A glutamate on one of the target's helices stands out at this site: in the starting model, it takes both a salt bridge and a hydrogen bond from the binder's CDR2 loop. The target is a Protein NO VEIN C-terminal domain-containing protein from Alphaproteobacteria, possibly just one domain of it, and the binder is a nanobody. All structures and outcomes here are computed, with no affinity measurements behind them.

Target sequence: MTAQDPLMEFTGSSVNGLNEAPPLFLESAPVLSSDDNVRHEGLDRLVRKFDPADRDDRNRALGLSGEETILLFERKRLTDAGMPELAGKIRWVSQEDGDGAGYDIRSFDFSGYERLLEVKTTRGYQKTPFYLSRNELEFSEERPDAFRIVRLYDFARVPRAFELSPPLNKVVRIRPESYKASFA

Starting nanobody: QVQLVESGGGLVQPGGSLRLSCAASGFTISSAIMGWYRQAPGKQRELVARFYAGGGKMYADSVKGRFTISGDNAKNTVYLQMNSLKPEDTAVYYCNALRGKSGGRRGAEQYWGQGTQVTVSS

Co-folded model of the target and the binder:
């Protein structure tokens, strides 16, 4: 076994045919607050020092754990509905195809239309902030029919999840955090 | 450089117990998703248990209440305690690790052990 070709060992055998999933409670998404009169520049800097969104974004193992959880849940959902062939088409895109797609998992609804899932995992509470990359935001605008954010929270205890559908600016408040600089 | 070495398999009567160990080297188990899989003759490999980086655990329905996955960070070892064993549990058991890729935030590298045989026979 070599580190140079780990994906050969992942050739679908690890989770293929599995109809098991961790317990997961699905919920309605929290309502976007309309309180827009409180903005604190100095407090924003202090919040970044203790920023759970940055903590979670940097925790690759937590992110992978959340992605696998949702993959197994989606497979079980379709298999339990009597659609094992459709469940077999579910793909862990971020693991198998790399970082370019703008979502983690290709799944399906009961009619066979795509559900293109971006999983955001936290050990924190329901309203814990999270980051979106530019690629993910652009993809949500490109495929609003199919793109969904799956927010997975309280992960260390009993995972709970809700979904967010585009347009994302109607369901969360988005603030740009970084800029690309170049000489070209 | 990454290695997973399983031990603890063997022959046991129905109702018996075995404890499988997976000693990891080349990475820290607390930074990976660890798991046990099994493959019976003529069947596809199936997930038995997962030990997530967040501390969560997952079990296949067929083993819930009988099997327990655990980890010892000091020994860098993951265990599968198998109680109330049944003939249907007969398989080669494999340790699996998923690690984050170097230099990227998405995707993982997957590693497998060589497997240890468990046979439950009356």
């Amino acid at each position: 076994m070599t580190a140079q070709d780990p994906l050969m060992e992942f050739t679908g055998s690890s989770v293929n045919g599995l109809n098991e999933a961790p317990p997961l409670f699905l919920e309605s998404a929290p309502v976007l607050s309309s309180d827009d009169n409180v903005r604190h520049e100095g407090l924003d800097r202090l919040v970044r020092k203790f920023d759970p969104a940055d903590r979670d974004d940097r925790n690759r193992a937590l992110g992978l754990s959340g992605e696998e959880t949702i993959l197994l849940f989606e497979r079980k959902r379709l298999t339990d509905a009597g659609m094992p062939e459709l469940a077999g088409k579910i793909r862990w895109v971020s693991q198998e195809d790399g970082d370019g797609a703008g979502y983690d998992i290709r799944s399906f609804d009961f009619s066979g239309y795509e559900r293109l899932l971006e999983v955001k995992t936290t050990r924190g509470y329901q309203k814990t902030p999270f980051y979106l990359s530019r690629n993910e935001l652009e993809f949500s605008e490109e495929r609003p029919d199919a793109f969904r954010i799956v927010r997975l929270y309280d992960f260390a205890r009993v995972p709970r999840a809700f979904e967010l559908s585009p347009p994302l600016n109607k369901v969360v408040r988005i603030r740009p955090e970084s800029y690309k600089a170049s000489f070209a | 450089q990454v290695q997973l070495v399983e031990s603890g398999g063997g022959l046991v009567q129905p109702g018996g117990s075995l404890r499988l160990s997976c000693a990891a080297s080349g990475f820290t188990i607390s930074s990976a998703i660890m798991g046990w899989y099994r493959q019976a003759p003529g069947k596809q490999r199936e997930l038995v248990a997962r030990f997530y980086a967040g501390g969560g655990k997952m079990y296949a329905d067929s083993v819930k209440g009988r099997f327990t996955i655990s980890g010892d960070n000091a020994k860098n070892t993951v265990y599968l305690q198998m109680n109330s064993l049944k003939p249907e549990d007969t398989a080669v058991y494999y340790c699996n690790a998923l690690r984050g890729k170097s230099g990227g935030r998405r995707g993982a590298e997957q590693y497998w052990g060589q497997g240890t045989q468990v046979t439950v026979s009356s």

Residues are numbered sequentially along each chain, not by an antibody scheme. The glutamate is the target's Glu68. Each variant edits the running best, initially the starting nanobody, and is compared with it.

## Variant 1: positions 52 and 110

The binder gets threonine in place of Tyr52 and methionine in place of Gln110. Tyr52, in CDR2, packs against the target's Pro22, Ser65 and Glu68 and hydrogen-bonds to Glu68, while Gln110, in CDR3, rests on the target's Phe10.

Predicted affinity decreases sharply, and no reliable pose emerges. Threonine is probably too short to stand in for tyrosine, though either edit could be responsible.

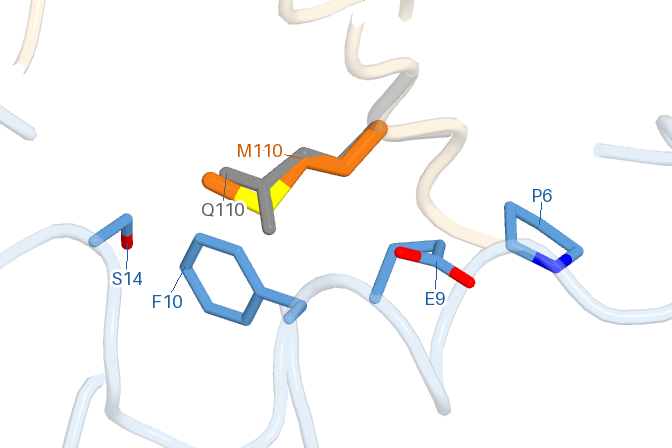
Methionine (orange) in place of Gln110 (gray), overlaid on the earlier pose, with target residues including Phe10 and Ser14 in blue. Only one of the repeated predictions is pictured each time, with dashes for its possible hydrogen bonds; the text follows the consensus of the predictions, so the two can differ.

## Variant 2: positions 98 and 108

CDR3 takes proline in place of Leu98 and methionine in place of Ala108. Leu98 lies against the target's Trp92; Ala108 touches the target's Leu64 and makes a backbone hydrogen bond to Gln95.

This variant is predicted to bind far worse, and its placement is uncertain. Proline may distort the loop, or methionine may crowd a snug spot.

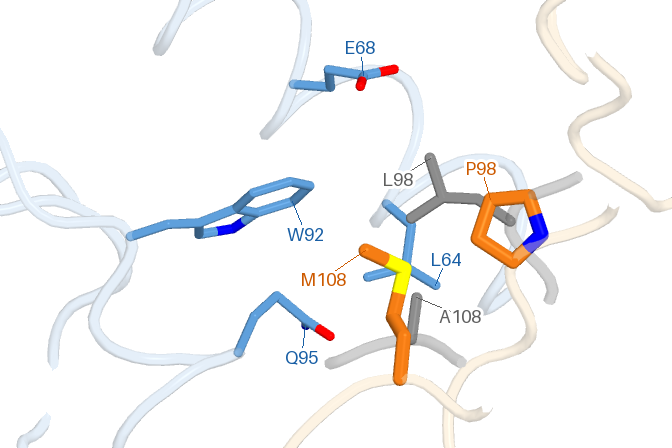
Proline at 98 and methionine at 108, with the target's Leu64, Trp92 and Gln95.

## Variant 3: positions 104 and 106

Leucine goes in place of both Gly104 and Arg106 in CDR3. The glycine only grazes the target's Arg60, whereas the arginine forms salt bridges with the target's Asp99, Asp104, Glu118 and Glu136.

The result is expected to be a much weaker binder, with no dependable pose. Leucine cannot pair with that acidic cluster, a likely cost, although losing glycine's flexibility may also matter.

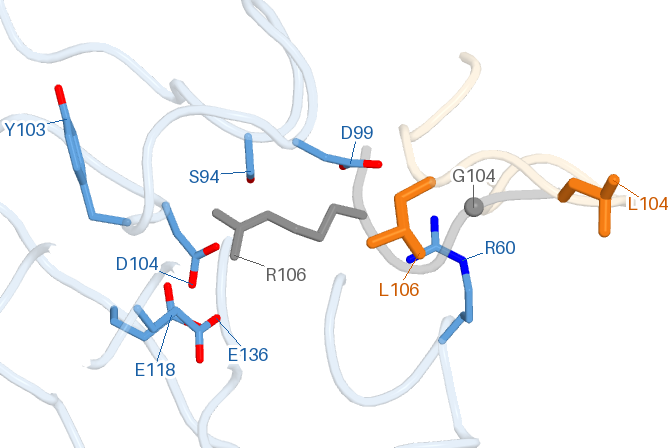
Leucines at 104 and 106, overlaid on the earlier pose, with the target's Arg60, Asp99, Asp104, Glu118 and Glu136.

## Variant 4: position 105

The edit is histidine in place of Arg105, a CDR3 residue whose backbone hydrogen-bonds to the target's Arg60.

Predicted affinity decreases, and the model settles on no clear pose. Histidine could make the same backbone bond, so that contact does not explain the loss. Arginine's charge may suit the nearby acidic surface.

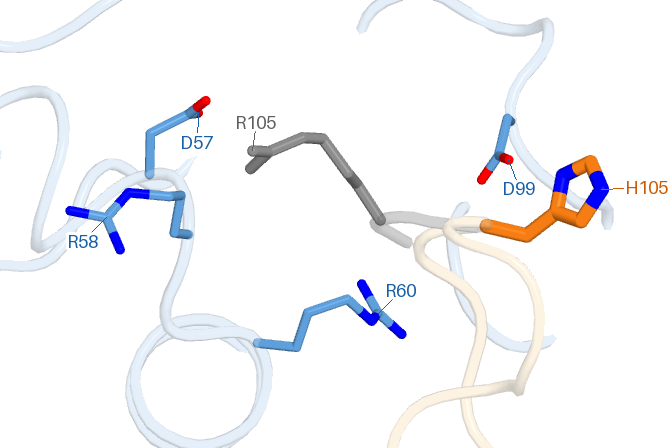
Histidine at 105, overlaid on the earlier pose, with the target's Asp57, Arg60 and Asp99.

## Variant 5: position 110

Here the binder has histidine in place of Gln110, which packs against the target's Phe10.

It is predicted to bind worse. His110 contacts the target's Pro6 instead, and the pose shifts, breaking the backbone hydrogen bond from binder Asp61 to target Glu20 and the salt bridge from binder Arg106 to target Asp104. The ring may fit here only at the expense of distant contacts.

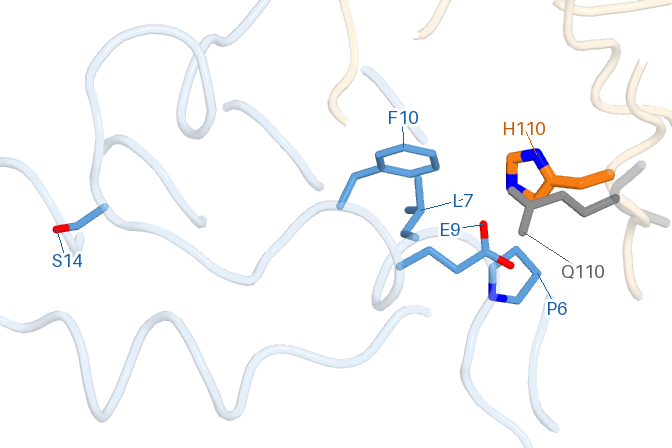
Histidine at 110, with the target's Pro6, Phe10 and Ser14.

## Variant 6: positions 54 and 111

This variant puts proline in place of Gly54 in CDR2 and arginine in place of Tyr111 in CDR3. Gly54 brushes the target's Arg123 and Ala156, and Tyr111 packs against the target's Ala3.

A large drop in predicted affinity follows, without a credible pose. Proline could strain the CDR2 turn, but the loss of the aromatic contact is also a candidate.

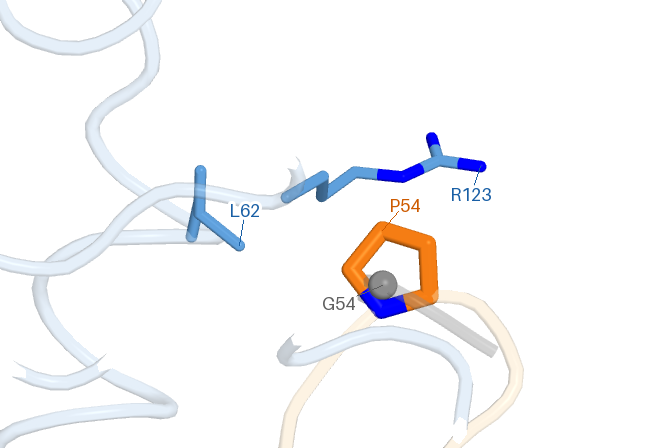
Proline at 54, overlaid on the earlier pose, with the target's Leu62 and Arg123.

## Variant 7: positions 33 and 52

The edits are leucine in place of Ile33 and phenylalanine in place of Tyr52. Ile33, in CDR1, sits on the target's Leu64 and Ser65, and Tyr52 hydrogen-bonds to the target's Glu68.

Although both edits are conservative, the nanobody is predicted to bind far worse and cannot be placed reliably. Phenylalanine lacks the hydroxyl that engages Glu68, and leucine branches differently from isoleucine; either difference could matter.

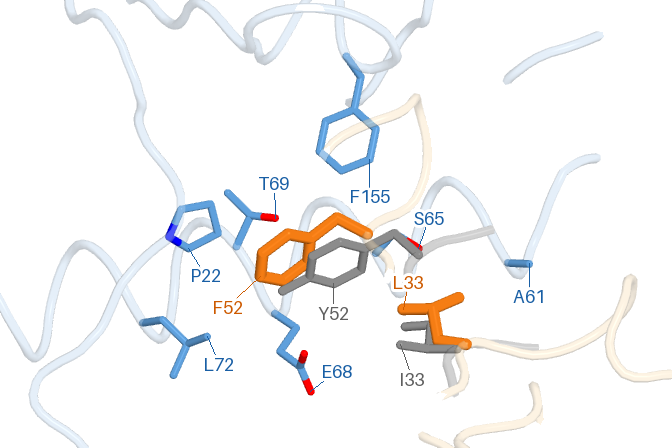
Leucine at 33 and phenylalanine at 52, overlaid on the earlier pose, with the target's Pro22, Ser65 and Glu68.

## Variant 8: position 106

CDR3 receives lysine in place of Arg106, which packs against the target's Ser94 and Asp99 and pairs with the acidic cluster.

Predicted affinity increases, making this the running best. In a shifted pose, Lys106 keeps the packing and the salt bridges to the target's Asp104, Glu118 and Glu136. It now meets the target's Asp99 through a backbone hydrogen bond, and lies near the like-charged Lys120. Its compact charged tip may fit the cluster more easily, though the contacts show no obvious gain.

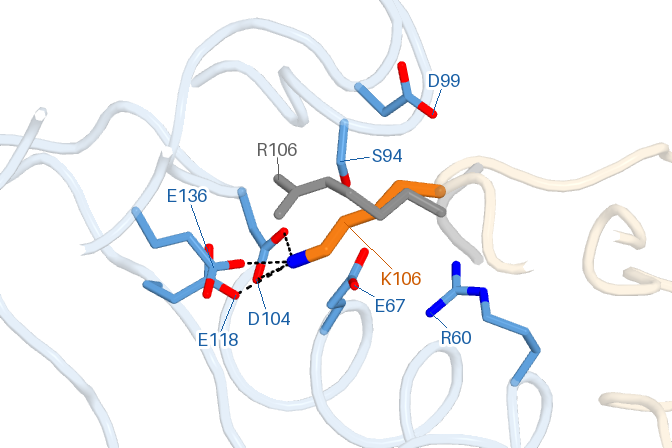
Lysine at 106, with the target's Asp99, Asp104, Glu118 and Glu136.

## Variant 9: position 54

With Lys106 carried forward, the edit is leucine in place of Gly54, which scarcely contacts the target's Ala156.

This is expected to be a weaker binder. Leu54 packs against the target's Leu62 and Ala156, and binder Gly104 gains a backbone hydrogen bond to target Arg60, but binder Tyr52 loses its contact with target Pro22. Added bulk seems to disturb CDR2, outweighing the new contacts.

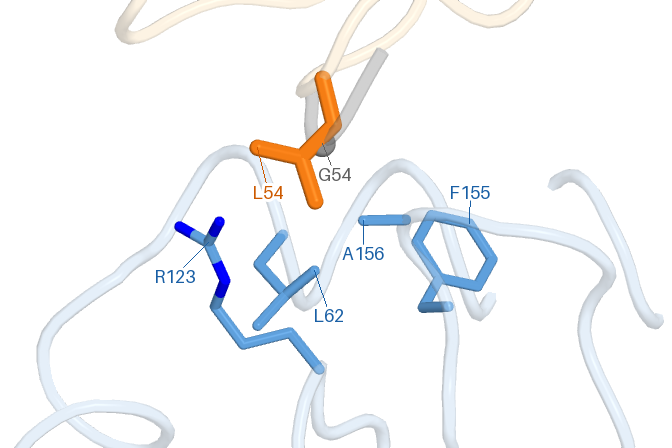
Leucine at 54, with the target's Leu62, Phe155 and Ala156.

## Variant 10: position 52

The binder now carries glutamate in place of Tyr52, whose ring lies against the target's Pro22, Ser65 and Glu68.

Predicted affinity falls steeply, leaving no trustworthy pose. The edit removes the ring and would set a negative charge beside Glu68. Like threonine and phenylalanine, glutamate cannot offer both aromatic packing and a hydrogen-bond donor, which suggests that this spot needs the combination.

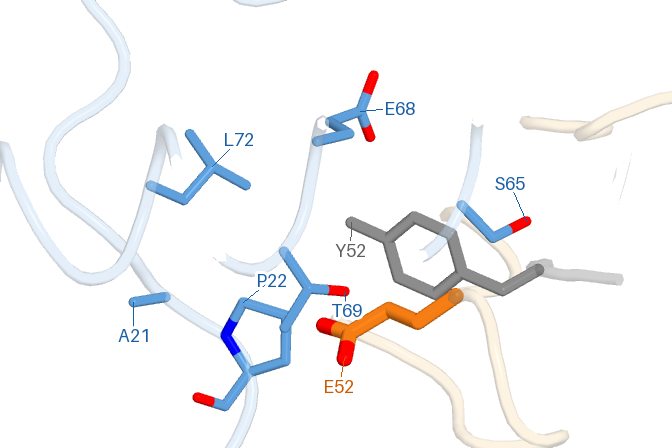
Glutamate at 52, overlaid on the earlier pose, with the target's Pro22, Ser65 and Glu68.

## Variant 11: positions 54 and 98

The edits are valine in place of Gly54 and asparagine in place of Leu98. In the running best, Gly54 skims the target's Ala156, and Leu98 only lightly touches the target's Ser14, Leu64, Glu68 and Trp92.

The pair is predicted to bind much worse, with an unresolved pose. Valine may hinder the turn, and asparagine brings a polar group toward hydrophobic residues; their effects cannot be separated.

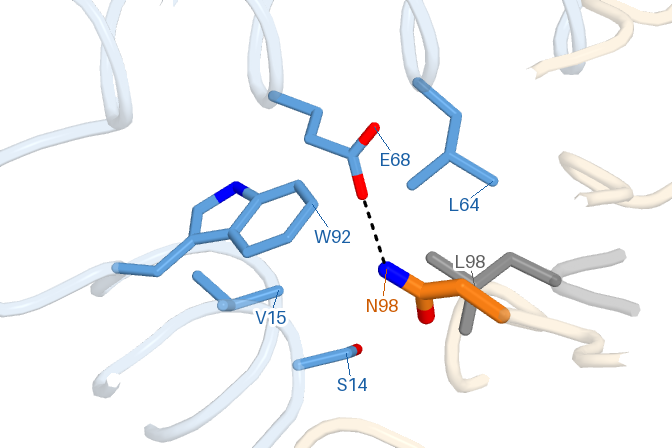
Asparagine at 98, with the target's Leu64, Glu68 and Trp92.

## Variant 12: position 99

CDR3 gets asparagine in place of Arg99, which makes only glancing contact with the target's Leu64.

The variant is expected to be a far weaker binder, and no convincing pose appears. So faint a contact cannot explain this; asparagine may alter the loop's own shape.

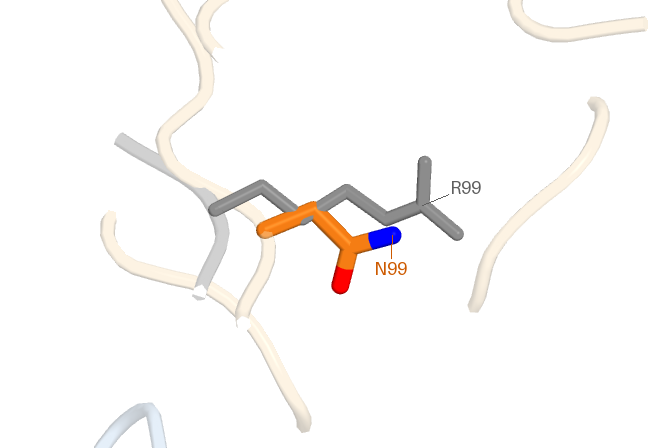
Asparagine at 99, with no target residue close enough to be drawn.

## Variant 13: positions 56 and 100

This variant has serine in place of Gly56 in CDR2 and proline in place of Gly100 in CDR3. Gly56 has no steady partner, and Gly100 just reaches the target's Arg60 and Leu64.

It is predicted to bind better and becomes the running best. Ser56 packs against the target's Phe155, and Pro100 against the target's Arg60, Ala61 and Leu64. As the pose shifts, binder Tyr52 also reaches Phe155 and binder Trp112 hydrogen-bonds to target Glu9, while binder Leu47 leaves target Leu18. Replacing glycines may steady the loops and fill gaps, but neither edit can be credited alone.

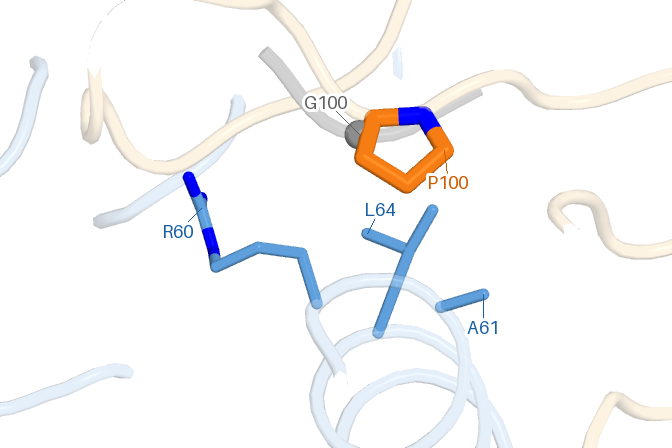
Proline at 100, with the target's Arg60, Ala61 and Leu64.

## Variant 14: positions 108 and 110

On top of Ser56, Pro100 and Lys106 come serine in place of Ala108 and aspartate in place of Gln110. Ala108 contacts the target's Leu64 and Gln95, while Gln110 now hardly touches the target's Pro6 and Glu9.

Predicted affinity increases, and both edits join the running best. Ser108 stays on Leu64 and hydrogen-bonds to Gln95. Asp110 packs against the target's Ser13 and Ser14, hydrogen-bonding to both the side chain and backbone of Ser14. The pose shifts: binder Ile33 and Arg50 pack against target Glu68, while binder Asp61 loses a hydrogen bond and a like-charge encounter with target Glu20, and Lys106 loses its bridge to target Glu118. Short polar side chains probably suit these neighbors, though each edit's share is unknown.

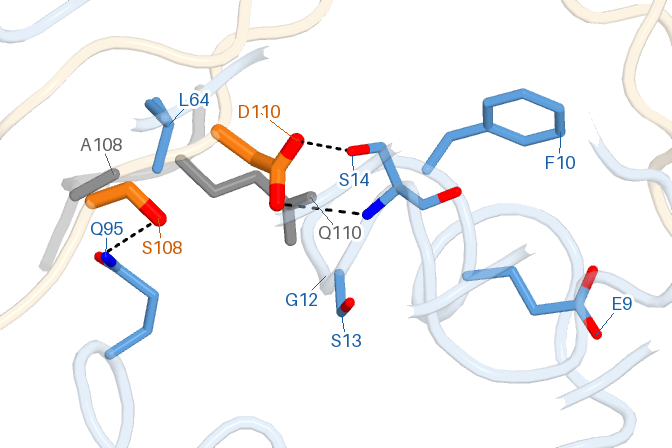
Serine at 108 and aspartate at 110, with the target's Ser13, Ser14, Leu64 and Gln95.

## Variant 15: positions 30 and 99

The binder takes histidine in place of Ser30 in CDR1 and methionine in place of Arg99. These lie at the fringe, near the target's Ala61 and Leu64 respectively.

Predicted affinity is about unchanged, so neither edit is kept. Both new residues remain peripheral, and binder Gly54 gains a backbone hydrogen bond with target Ala156. Methionine's acceptability here, unlike asparagine's earlier, hints that position 99 needs a long side chain more than a charge.

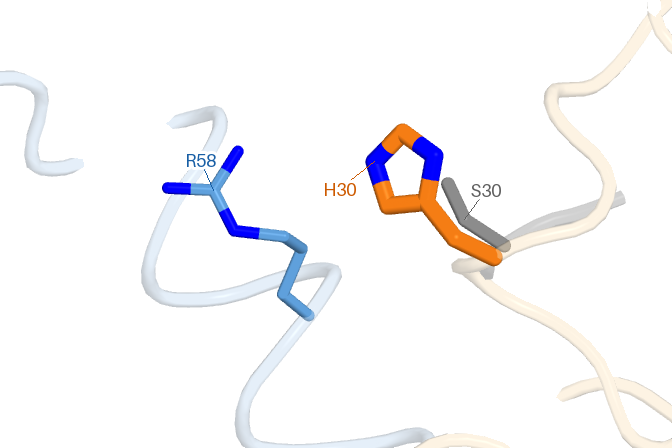
Histidine at 30, with the target's Arg58.

## What this target wants

The overall best is variant 14, carrying Ser56, Pro100, Lys106, Ser108 and Asp110. It is predicted to bind far better than the starting nanobody, with a confidently modelled interface.

Final nanobody: QVQLVESGGGLVQPGGSLRLSCAASGFTISSAIMGWYRQAPGKQRELVARFYAGGSKMYADSVKGRFTISGDNAKNTVYLQMNSLKPEDTAVYYCNALRPKSGGRKGSEDYWGQGTQVTVSS

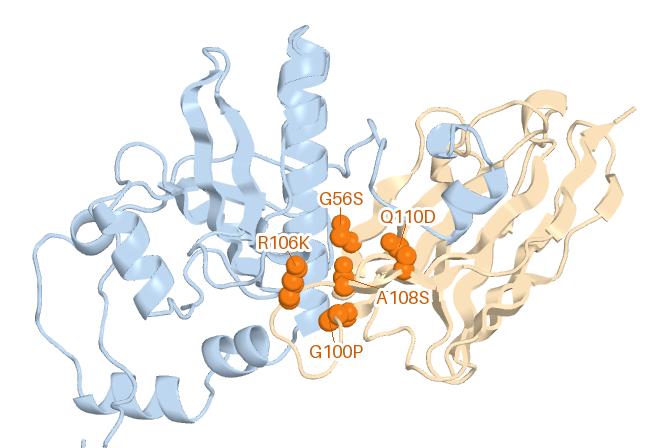
The final complex, with the target in pale blue, the binder in pale orange and the side chains that differ from the start as orange spheres.

The predictions favor keeping the binder's Tyr52 and Arg50 on the target's Glu68, with hydrophobic Ile33, Leu98 and Pro100 around the target's Leu64. They favor small polar residues at binder positions 56 and 108, and aspartate at 110 facing the target's Ser14, where framework Tyr37 and Trp112 also pack. Lysine is preferred at 106, although it is not among the final model's main contacts.

They argue against replacing Tyr52, adding bulk at Gly54, putting histidine at 105 or 110, or putting asparagine at 99. Proline or asparagine at 98 and leucine at 106 are also suspect, but are tried only alongside other edits.